User: I have two sequences to work from.
Target, Protein ApaG from Pseudomonadota: MPNYKLQVEVVPQYLPEQSDPAGDLYTFAYSITILNTGDIAAQVISRSWSVNDANGLHEKIKGLGVVGYQPLLQPGEKFQYTSGTRLRTPTGTMHGSYFCVAEDGEKFDVDIPMFVLDALSNESGKRNLH
Starting antibody Fv, heavy chain then light chain: VH: EVQLVESGGGLVQPGGSLRLSCATSGFTLSDAFMSWVRQAPGKGLVWIGEVLGKGGITNYTPSLKDQFTISRDNAKNTLYLQMNSLRAEDTAVYYCTRALFKRGKHWTLVLDYWGQGTLVTVSS VL: DIQMTQSPSSLSASVGDRVTITCRASQDISDNLNWYQQKPGKAPKLLIYYASSLQSGVPSRFSGSGSGTDFTFTISSLQPEDIATYYCQQYVGGPYTFGQGTKLEIK

Modelled complex:
């Protein structure tokens, strides 16, 4: 049986120069690396995101591909892209999944673990964990 | 007021090495999305590679990745391009660029700020 | 790598003319295409992103259209200051590639 596995790493970042806190607009980047750690080629077909702000507002985003592209990854290959989102609060979270198809036709989902969007950590320089 | 100023270009012999600098101001370099792009005399633009944000992820044009290394010194607000094993076809003006996000159907990075470039000439 | 082919390589036109430049991608890039202007002796300047979105401060005589593999850049009424070389660029994923450029001259 083929090993159907993509590993996802996410580096989120607040973009103060593209934000307007006085107008409740907080812009974040997230740089994503997708690595095929399996033994069969697989294509990323679509994405699904859940975006949550600190006021409890939920937004769902679904679309074909990533950045308008459906990368086909051979074993050991990676695809890196950077995209963004905007919140009305200085903090929030994202999580999601990719829908993938291996070259043998097998369909599988790849989870993207929740990550924090945080505009406040850059201001203090220190952060207390709870 | 973003500013990008390249320096360190000049004449170098084939097989030689050179490090270009890009002095940056008006933004935090460690958080920035930066690229190098070159242009041979009378020719088009060629993207060399990038360094992305806090994570410092680097990506390169595959044919150039063994020859070029992008790094930064965040304390000095300086982006670098190390160039090795230079050949005549590497003669070009080298630009440093900063990307910003633009929103269309999705968010993406666009090379919005460009320096004036620095000329590297590879000749004996 | 995604190859970008511009047409024509050069053209001459008169002030007031409508100018059209095309760009073709070797594979579907959706709308992930930028247009840059490079005036003689200067660094490139972003004009259009996402195939059709006009960058802030760029005159409305510039426009772009297209999706997938075929893209068009248009100057509706050519001005003397539009002497430049124009480049398309895909940004779907690395390596980000440029067209070879279109040199525009005024008759």
């Amino acid at each position: 049986m083929p090993n159907y596995k993509l590993q996802v790493e996410v580096v989120p970042q607040y973009l103060p120069e593209q934000s307007d806190p006085a107008g409740d607009l907080y812009t974040f980047a997230y740089s994503i690396t997708i690595l095929n750690t399996g033994d069969i080629a697989a294509q990323v077909i679509s994405r699904s995101w859940s975006v949550n702000d600190a006021n409890g507002l939920h937004e769902k985003i679904k679309g074909l591909g990533v950045v308008g592209y459906q990368p086909l990854l051979q074993p050991g290959e990676k695809f890196q892209y950077t995209s963004g989102t905007r919140l009305r609060t200085p903090t929030g979270t994202m999580h999601g999944s990719y829908f993938c198809v291996a070259e043998d036709g097998e369909k599988f989902d790849v989870d993207i673990p929740m990550f924090v969007l945080d505009a406040l950590s850059n201001e203090s320089g220190k952060r207390n964990l709870h | 007021e973003v500013q990008l100023v390249e320096s360190g270009g000049g004449l170098v012999q084939p097989g030689g090495s050179l490090r270009l600098s890009c002095a940056t101001s008006g933004f935090t370099l460690s958080d920035a999305f930066m690229s190098w792009v070159r242009q041979a005399p009378g020719k088009g633009l060629v993207w060399i590679g990038e360094v992305l944000g806090k994570g410092g992820i680097t990506n390169y044009t595959p044919s150039l990745k063994d020859q070029f290394t992008i790094s930064r010194d965040n304390a000095k607000n300086t982006l670098y391009l190390q160039m090795n094993s230079l050949r005549a076809e590497d003669t070009a003006v080298y630009y440093c660029t900063r990307a910003l996000f633009k929103r269309g159907k999705h968010w993406t990075l666009v090379l919005d700020y460009w320096g004036q470039g620095t000329l590297v000439t590879v000749s004996s | 790598d995604i190859q970008m082919t511009q047409s024509p390589s050069s053209l001459s036109a008169s002030v007031g003319d409508r100018v059209t430049i095309t760009c073709r991608a070797s594979q579907d890039i959706s709308d992930n295409l930028n247009w840059y202007q490079q005036k003689p002796g200067k660094a490139p300047k972003l004009l259009i992103y996402y195939a059709s979105s006009l960058q802030s401060g760029v005159p409305s005589r510039f426009s772009g259209s297209g999706s997938g593999t075929d893209f068009t850049f248009t100057i509706s009424s050519l001005q003397p200051e539009d002497i430049a070389t124009y480049y398309c660029q895909q940004y779907v994923g690395g390596p980000y590639t440029f067209g070879q450029g279109t040199k525009l001259e005024i008759k």
Where does this antibody sit on the target?

Reply: In this document, every structure and every effect on binding is inferred by computation, not observed in an experiment; whether any of these antibodies binds is unknown. Numbering runs sequentially along each chain. The modelled site is a strand surface, including target Gln13, Ala29 and Gln80 to Arg86, flanked by loops holding Leu15 to Gln18 and Val67 to Tyr69. Heavy-chain Phe33, Phe101 and Trp107 supply much of the packing, heavy-chain Arg98 pairs with target Glu17, and the light chain meets the loop at Val67 and Tyr69.

User: Start with CDR-H2. What does heavy-chain Glu50 to Gln do?

Reply: Predicted binding is essentially unchanged, so the starting antibody stays the working design. Glu50 sits near target Gln80 without a firm contact, while Gln50 hydrogen-bonds to it. However, heavy-chain Asn59 loses its own hydrogen bond to Gln80, and heavy-chain Ile57 moves its packing from Gln80 to target Val11. The new contact probably replaces old ones more than it adds to them.

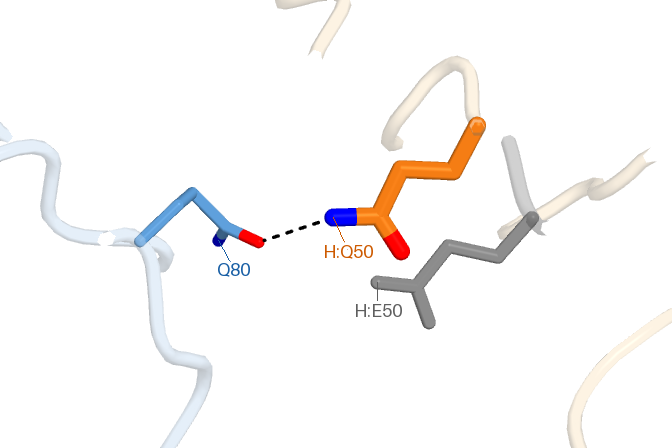
Heavy-chain Glu50 to Gln beside target Gln80, with the old side chain in gray, the new one in orange and the target in blue. The close-ups each come from a single predicted structure, whose polar contacts are dashed; the description keeps to bonds found in a majority of the models.

User: Next, a double mutant: heavy-chain Asp31 to Asn in CDR-H1 with Arg98 to His in CDR-H3?

Reply: It scores below the working design, which is kept. Asn31 preserves the backbone hydrogen bond that Asp31 makes to target Gln13. His98 has no steady contact, whereas Arg98 forms a salt bridge with target Glu17. Histidine is often uncharged near neutral pH, so losing that charge pairing may explain the drop, but the two substitutions were not separated.

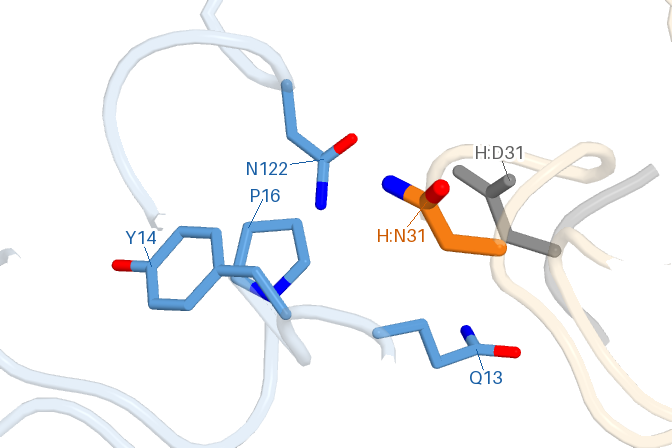
Heavy-chain Asp31 to Asn, shown with target Gln13, Tyr14, Pro16 and Asn122.

User: And heavy-chain Phe33 to Met together with Gly53 to Leu?

Reply: This pair is expected to reduce affinity by a large margin, and neither substitution is kept. In the working design, Phe33 packs on target Ala29, and Gly53 in CDR-H2 lies close to target Gln13. The mutant gives no reliably placed complex, so there are no new contacts to interpret and no way to divide the blame.

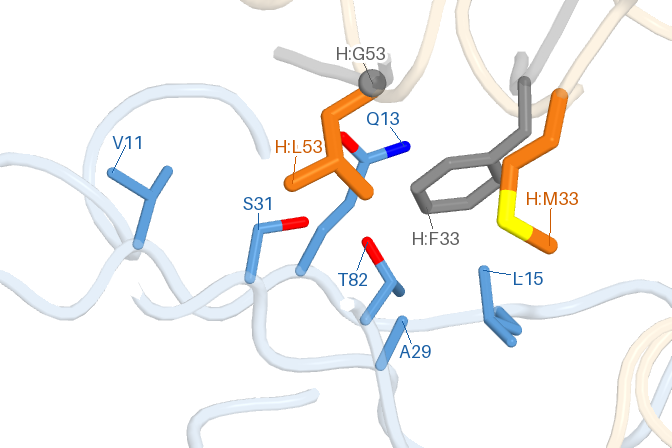
Heavy-chain Phe33 to Met and Gly53 to Leu, near target Val11, Gln13, Leu15, Ala29, Ser31 and Thr82.

User: Then take position 53 alone. How does heavy-chain Gly53 to Val fare?

Reply: Predicted binding is weaker, and Gly53 stays. Val53 gains no firm contact with target Gln13. Around it, heavy-chain Lys54 loses its backbone hydrogen bond to Gln13, Leu109 loses its packing on target Thr82, and Ile57 shifts from target Gln80 to Val11. The added bulk may be disturbing its neighbors.

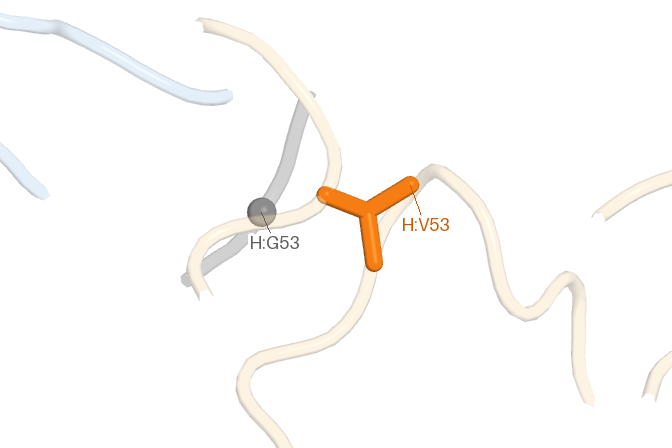
Heavy-chain Gly53 to Val, with the old binder laid onto the new pose and no target residue close enough to be drawn.

User: What about its neighbor, heavy-chain Lys54 to Met?

Reply: The mutant scores far below the working design, so Lys54 remains. Lys54 packs on target Gln13 and also hydrogen-bonds to it through its backbone. With Met54, the model cannot settle on a dependable complex. Losing the positive charge is the obvious chemical change, but without contacts to compare, its role is only a possibility.

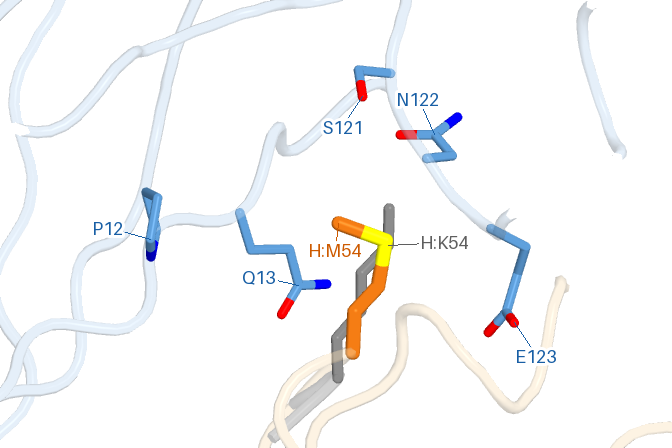
Heavy-chain Lys54 to Met, near target Pro12, Gln13, Ser121, Asn122 and Glu123.

User: Could heavy-chain Gly53 to Ile work?

Reply: A large loss of affinity is expected, and glycine is retained. Gly53 runs close to target Gln13 with no side chain to accommodate. Once Ile is there, the predicted arrangement is no longer trustworthy. Too much bulk at a tight spot is a reasonable inference, and it also fits the Val mutant.

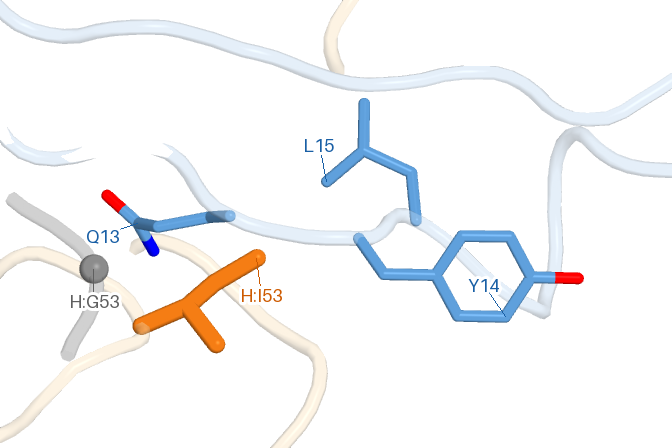
Heavy-chain Gly53 to Ile, near target Gln13, Tyr14 and Leu15.

User: Does heavy-chain Gly55 to Tyr, a little further along CDR-H2, behave differently?

Reply: Here too predicted binding is weaker, and the working design is unchanged. Gly55 only approaches target Val11, while Tyr55 packs on it. Heavy-chain Ile57 also turns to Val11, giving up target Gln80. The large ring may gain its contact by displacing a neighbor, though the contacts alone don't fully account for the loss.

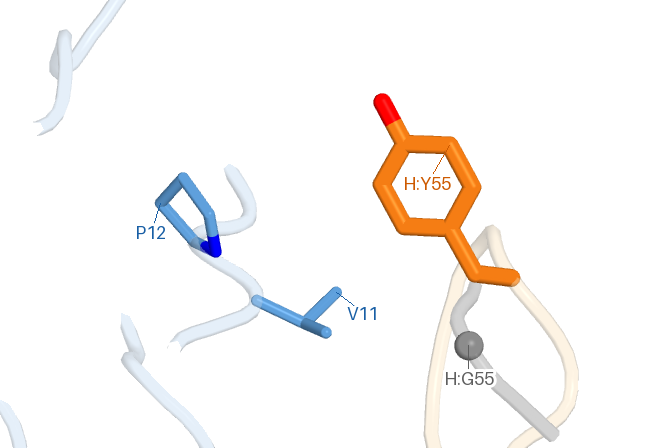
Heavy-chain Gly55 to Tyr, near target Val11 and Pro12.

User: Back in CDR-H1, what if heavy-chain Phe33 becomes Ala?

Reply: Affinity is expected to fall sharply, so Phe33 stays. Its ring packs on target Ala29, and Ala33 is too small to fill the same space. No dependable complex is predicted for the mutant. The likely reason is the missing hydrophobic bulk, this time with no second substitution to confuse matters.

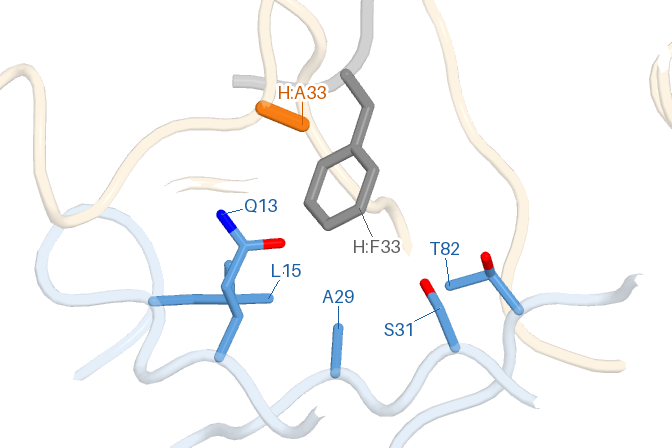
Heavy-chain Phe33 to Ala, near target Gln13, Leu15, Ala29, Ser31 and Thr82.

User: And heavy-chain Leu52 to Tyr, in CDR-H2?

Reply: The mutant scores level with the working design and is not adopted. Leu52 sits near target Ser31, Gln80 and Thr82 without firm packing; Tyr52 packs on Ser31. Heavy-chain Ser30 and Gly53 gain backbone hydrogen bonds to target Gln13, and Asp31 packs on target Pro16. Against that, Lys54 loses both its contacts with Gln13, and Ile57 leaves Gln80. The gains and losses seem to offset each other.

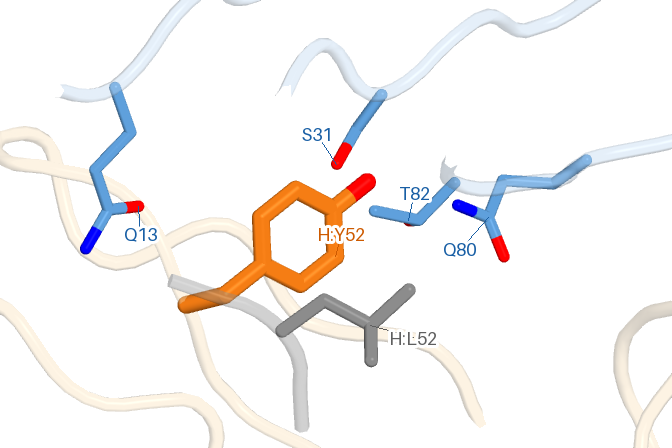
Heavy-chain Leu52 to Tyr, near target Gln13, Ser31, Gln80 and Thr82.

User: Try another pair: heavy-chain Lys54 to Arg with Leu100 to Met, the latter in CDR-H3.

Reply: Predicted binding is stronger, and both substitutions enter the working design. Arg54 keeps the positive charge, the packing on target Gln13 and the backbone hydrogen bond to it. Met100 packs on target Gln18, which Leu100 only approached. There are costs: heavy-chain Ile57 loses target Gln80, and the Trp107 side chain loses its hydrogen bond to the backbone of target Gly84. Met's long, flexible side chain may help, but the pair shares the credit.

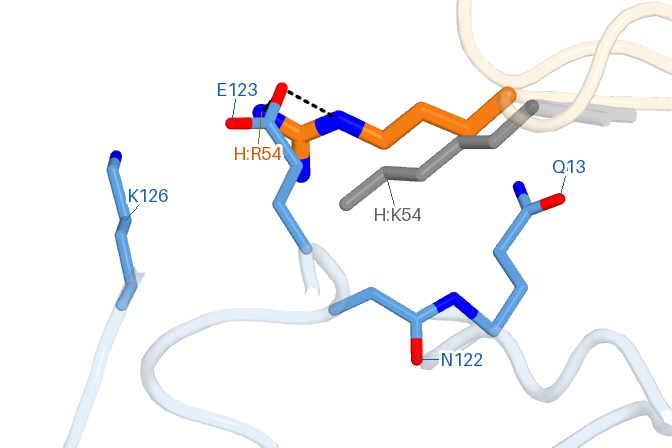
Heavy-chain Lys54 to Arg, near target Gln13, Asn122, Glu123 and Lys126.

User: With Arg54 and Met100 in place, what does heavy-chain Leu109 to His do in CDR-H3?

Reply: It scores below the working design, so Leu109 stays. Leu109 packs on target Thr82, but His109 merely comes near it. Two hydrogen bonds appear, from heavy-chain Arg54 to target Asn122 and from the Trp107 side chain to the backbone of Gly84, yet Phe101 loses its packing on target Ser83 and Gly84. A polar ring is probably a poorer packing partner here than leucine.

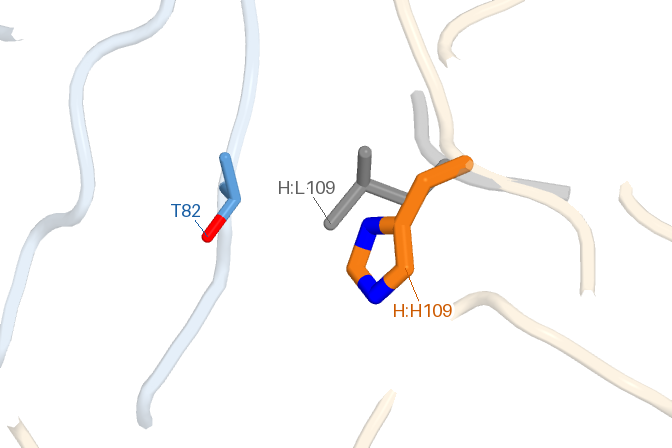
Heavy-chain Leu109 to His, near target Thr82.

User: Now heavy-chain Arg98 to Lys, a swap of one positive charge for another?

Reply: This one is expected to enhance affinity, and Lys98 joins the working design. The salt bridge with target Glu17 is kept. Heavy-chain Met100 now packs on Glu17 as well, and Ile57 packs on target Gln80 again, while Trp107 gives up its packing on target Ser83. Keeping the charge with a differently shaped side chain may let the neighbors settle better.

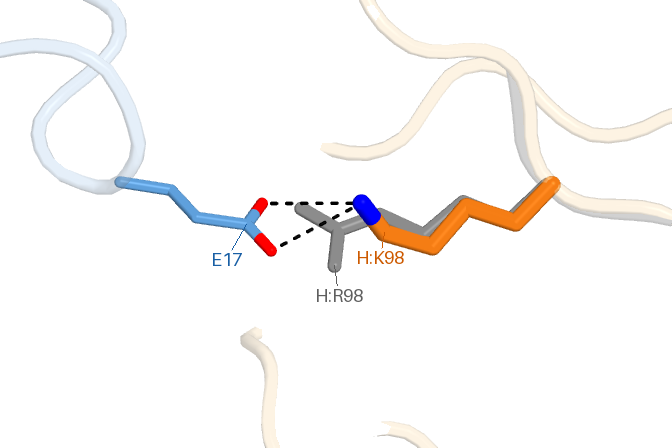
Heavy-chain Arg98 to Lys, beside target Glu17.

User: What about changing both chains: heavy-chain Phe101 to Asn and light-chain Gln27 to Tyr?

Reply: Predicted binding is much weaker, and neither change is carried forward. Phe101 packs on target Leu15, Ala29, Thr82 and Ser83, with a backbone hydrogen bond to target Gln18. Light-chain Gln27, in CDR-L1, hydrogen-bonds to target Tyr69 and packs on it. The mutant yields no dependable complex. Putting polar Asn in a greasy contact is a plausible cause, but the light-chain substitution could contribute too.

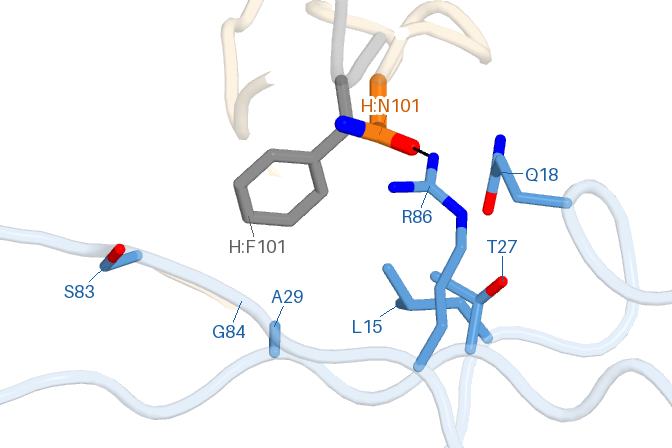
Heavy-chain Phe101 to Asn, near target Leu15, Gln18, Thr27, Ala29, Ser83, Gly84 and Arg86.

User: And heavy-chain Leu52 to Ile with Arg54 to Phe?

Reply: The pair scores below the working design, which keeps Leu52 and Arg54. The binder is also modelled in a different pose. Phe54 leaves target Gln13 and packs on target Val51, Leu57, Glu59 and Leu87, while Ile52 packs on target Arg86. Exchanging a charged side chain for a greasy one may favor that other surface, but the two effects cannot be untangled.

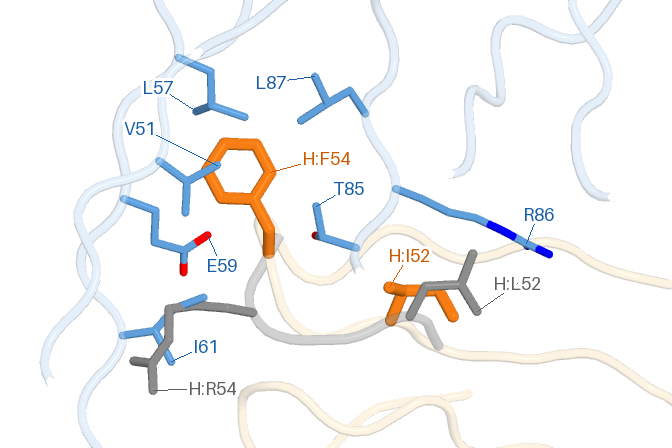
Heavy-chain Leu52 to Ile and Arg54 to Phe, with the old binder laid onto the new pose, near target Val51, Leu57, Glu59, Ile61, Thr85, Arg86 and Leu87.

User: What happens if heavy-chain Met100 goes back to Leu, with everything else kept?

Reply: Affinity is expected to drop, so Met100 stays. Met100 packs on target Glu17 and Gln18; Leu100 only comes close to them. Heavy-chain Phe33 gains packing on target Gln13 and Trp107 on Ser83, but Trp107 loses its backbone hydrogen bond to Ser83. Methionine's longer reach is the likely advantage. This isolates its value in the current design, while Arg54 still has no such test.

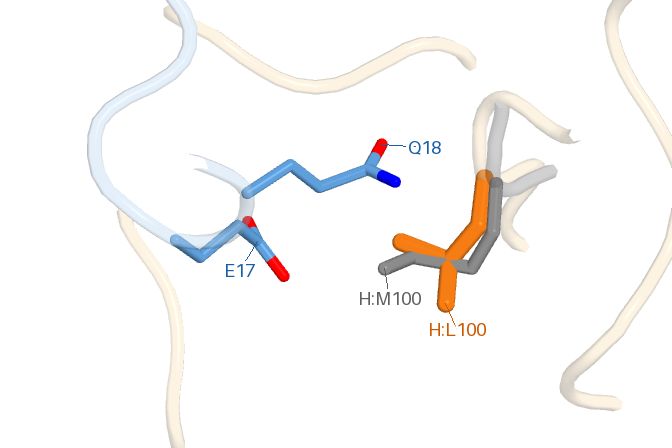
Heavy-chain Met100 to Leu, near target Glu17 and Gln18.

User: On the light chain, what does Gly93 to Phe do in CDR-L3?

Reply: The mutant falls far below the working design, and Gly93 is kept. Gly93 only nears target Phe79, whereas Phe93 packs on both Phe79 and Tyr69. Meanwhile, on the heavy chain, Phe33 trades target Leu15 for Gln13, Ile57 loses Gln80, and Trp107 exchanges its backbone hydrogen bond to Ser83 for a side-chain one to the backbone of Gly84. The bulky ring may be shifting the heavy chain's fit, although the contacts don't clearly explain so large a loss.

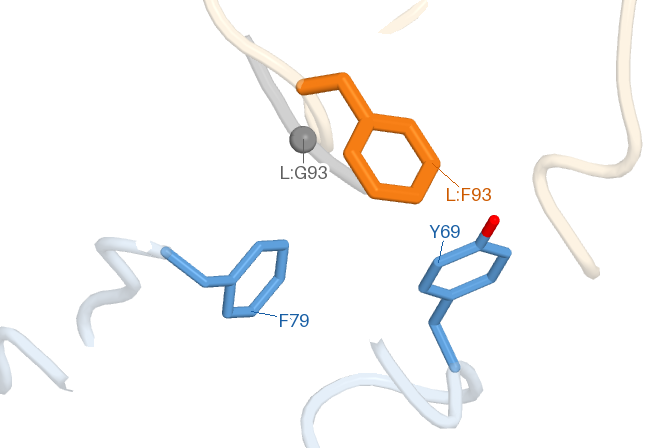
Light-chain Gly93 to Phe, near target Tyr69 and Phe79.

User: And heavy-chain Phe101 to Leu?

Reply: Predicted binding is stronger, and Leu101 is taken into the working design. It keeps the packing on target Leu15, Ala29 and Ser83 and the backbone hydrogen bond to Gln18, giving up only Thr82. Heavy-chain Phe33 now packs on Ala29 too, and Trp107 on Ser83. A smaller hydrophobic side chain may leave the neighboring rings more room.

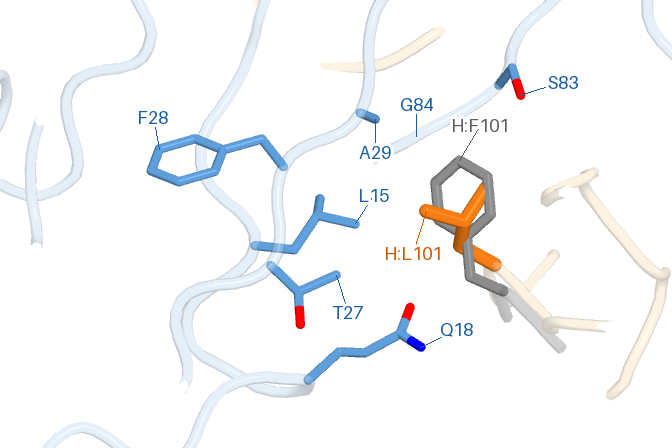
Heavy-chain Phe101 to Leu, near target Leu15, Gln18, Thr27, Phe28, Ala29, Ser83 and Gly84.

User: So which design comes out best overall?

Reply: It is this last one, carrying heavy-chain Arg54, Lys98, Met100 and Leu101, and it is predicted to bind far more strongly than the starting antibody.
Best design, heavy chain then light chain: VH: EVQLVESGGGLVQPGGSLRLSCATSGFTLSDAFMSWVRQAPGKGLVWIGEVLGRGGITNYTPSLKDQFTISRDNAKNTLYLQMNSLRAEDTAVYYCTKAMLKRGKHWTLVLDYWGQGTLVTVSS VL: DIQMTQSPSSLSASVGDRVTITCRASQDISDNLNWYQQKPGKAPKLLIYYASSLQSGVPSRFSGSGSGTDFTFTISSLQPEDIATYYCQQYVGGPYTFGQGTKLEIK

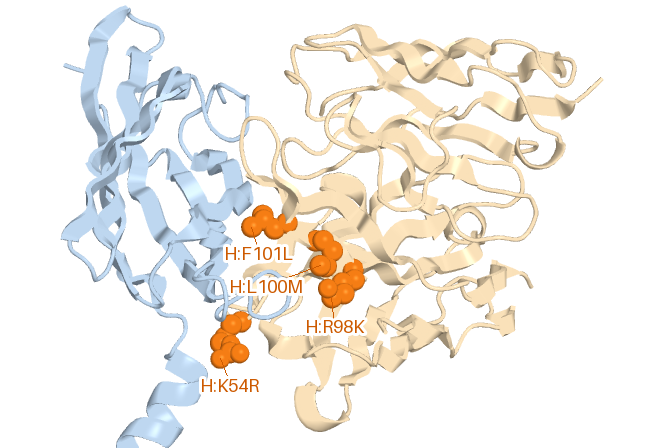
The whole final complex, with the target in pale blue, the binder in pale orange and the side chains that differ from the start as orange spheres.

User: What does this target want from a binder?

Reply: The predictions favor a greasy heavy-chain core with positive charge beside it. Position 33 wants the bulk of Phe: Ala fails alone, and Met fails alongside a second change. Position 101 favors Leu over Phe, and polar Asn does badly, though only in a pair. Leu109 suits target Thr82 better than His does, and Met100 reaches target Glu17 and Gln18 better than Leu.

Position 98 calls for a positive charge facing Glu17, with Lys preferred to Arg; His loses the salt bridge, in a double mutant. Position 54 also seems to favor a positive charge: Met is much worse, Phe is worse in a pair, and Arg's gain came together with Met100.

Avoid bulk at heavy-chain Gly53 and Gly55 and at light-chain Gly93, since even substitutions that add contacts there score lower. Heavy-chain positions 50 and 52 look more tolerant, as Gln50 and Tyr52 change little.

Heavy-chain Trp107, Ile57 and Asn59 and light-chain Asn32 also touch the target, but none was varied, so their importance is inferred from contacts alone. One open question is heavy-chain Arg103, which sits near target Arg86 with the same charge. The broader lesson is that a new contact is predicted to help only when the surrounding ones survive it.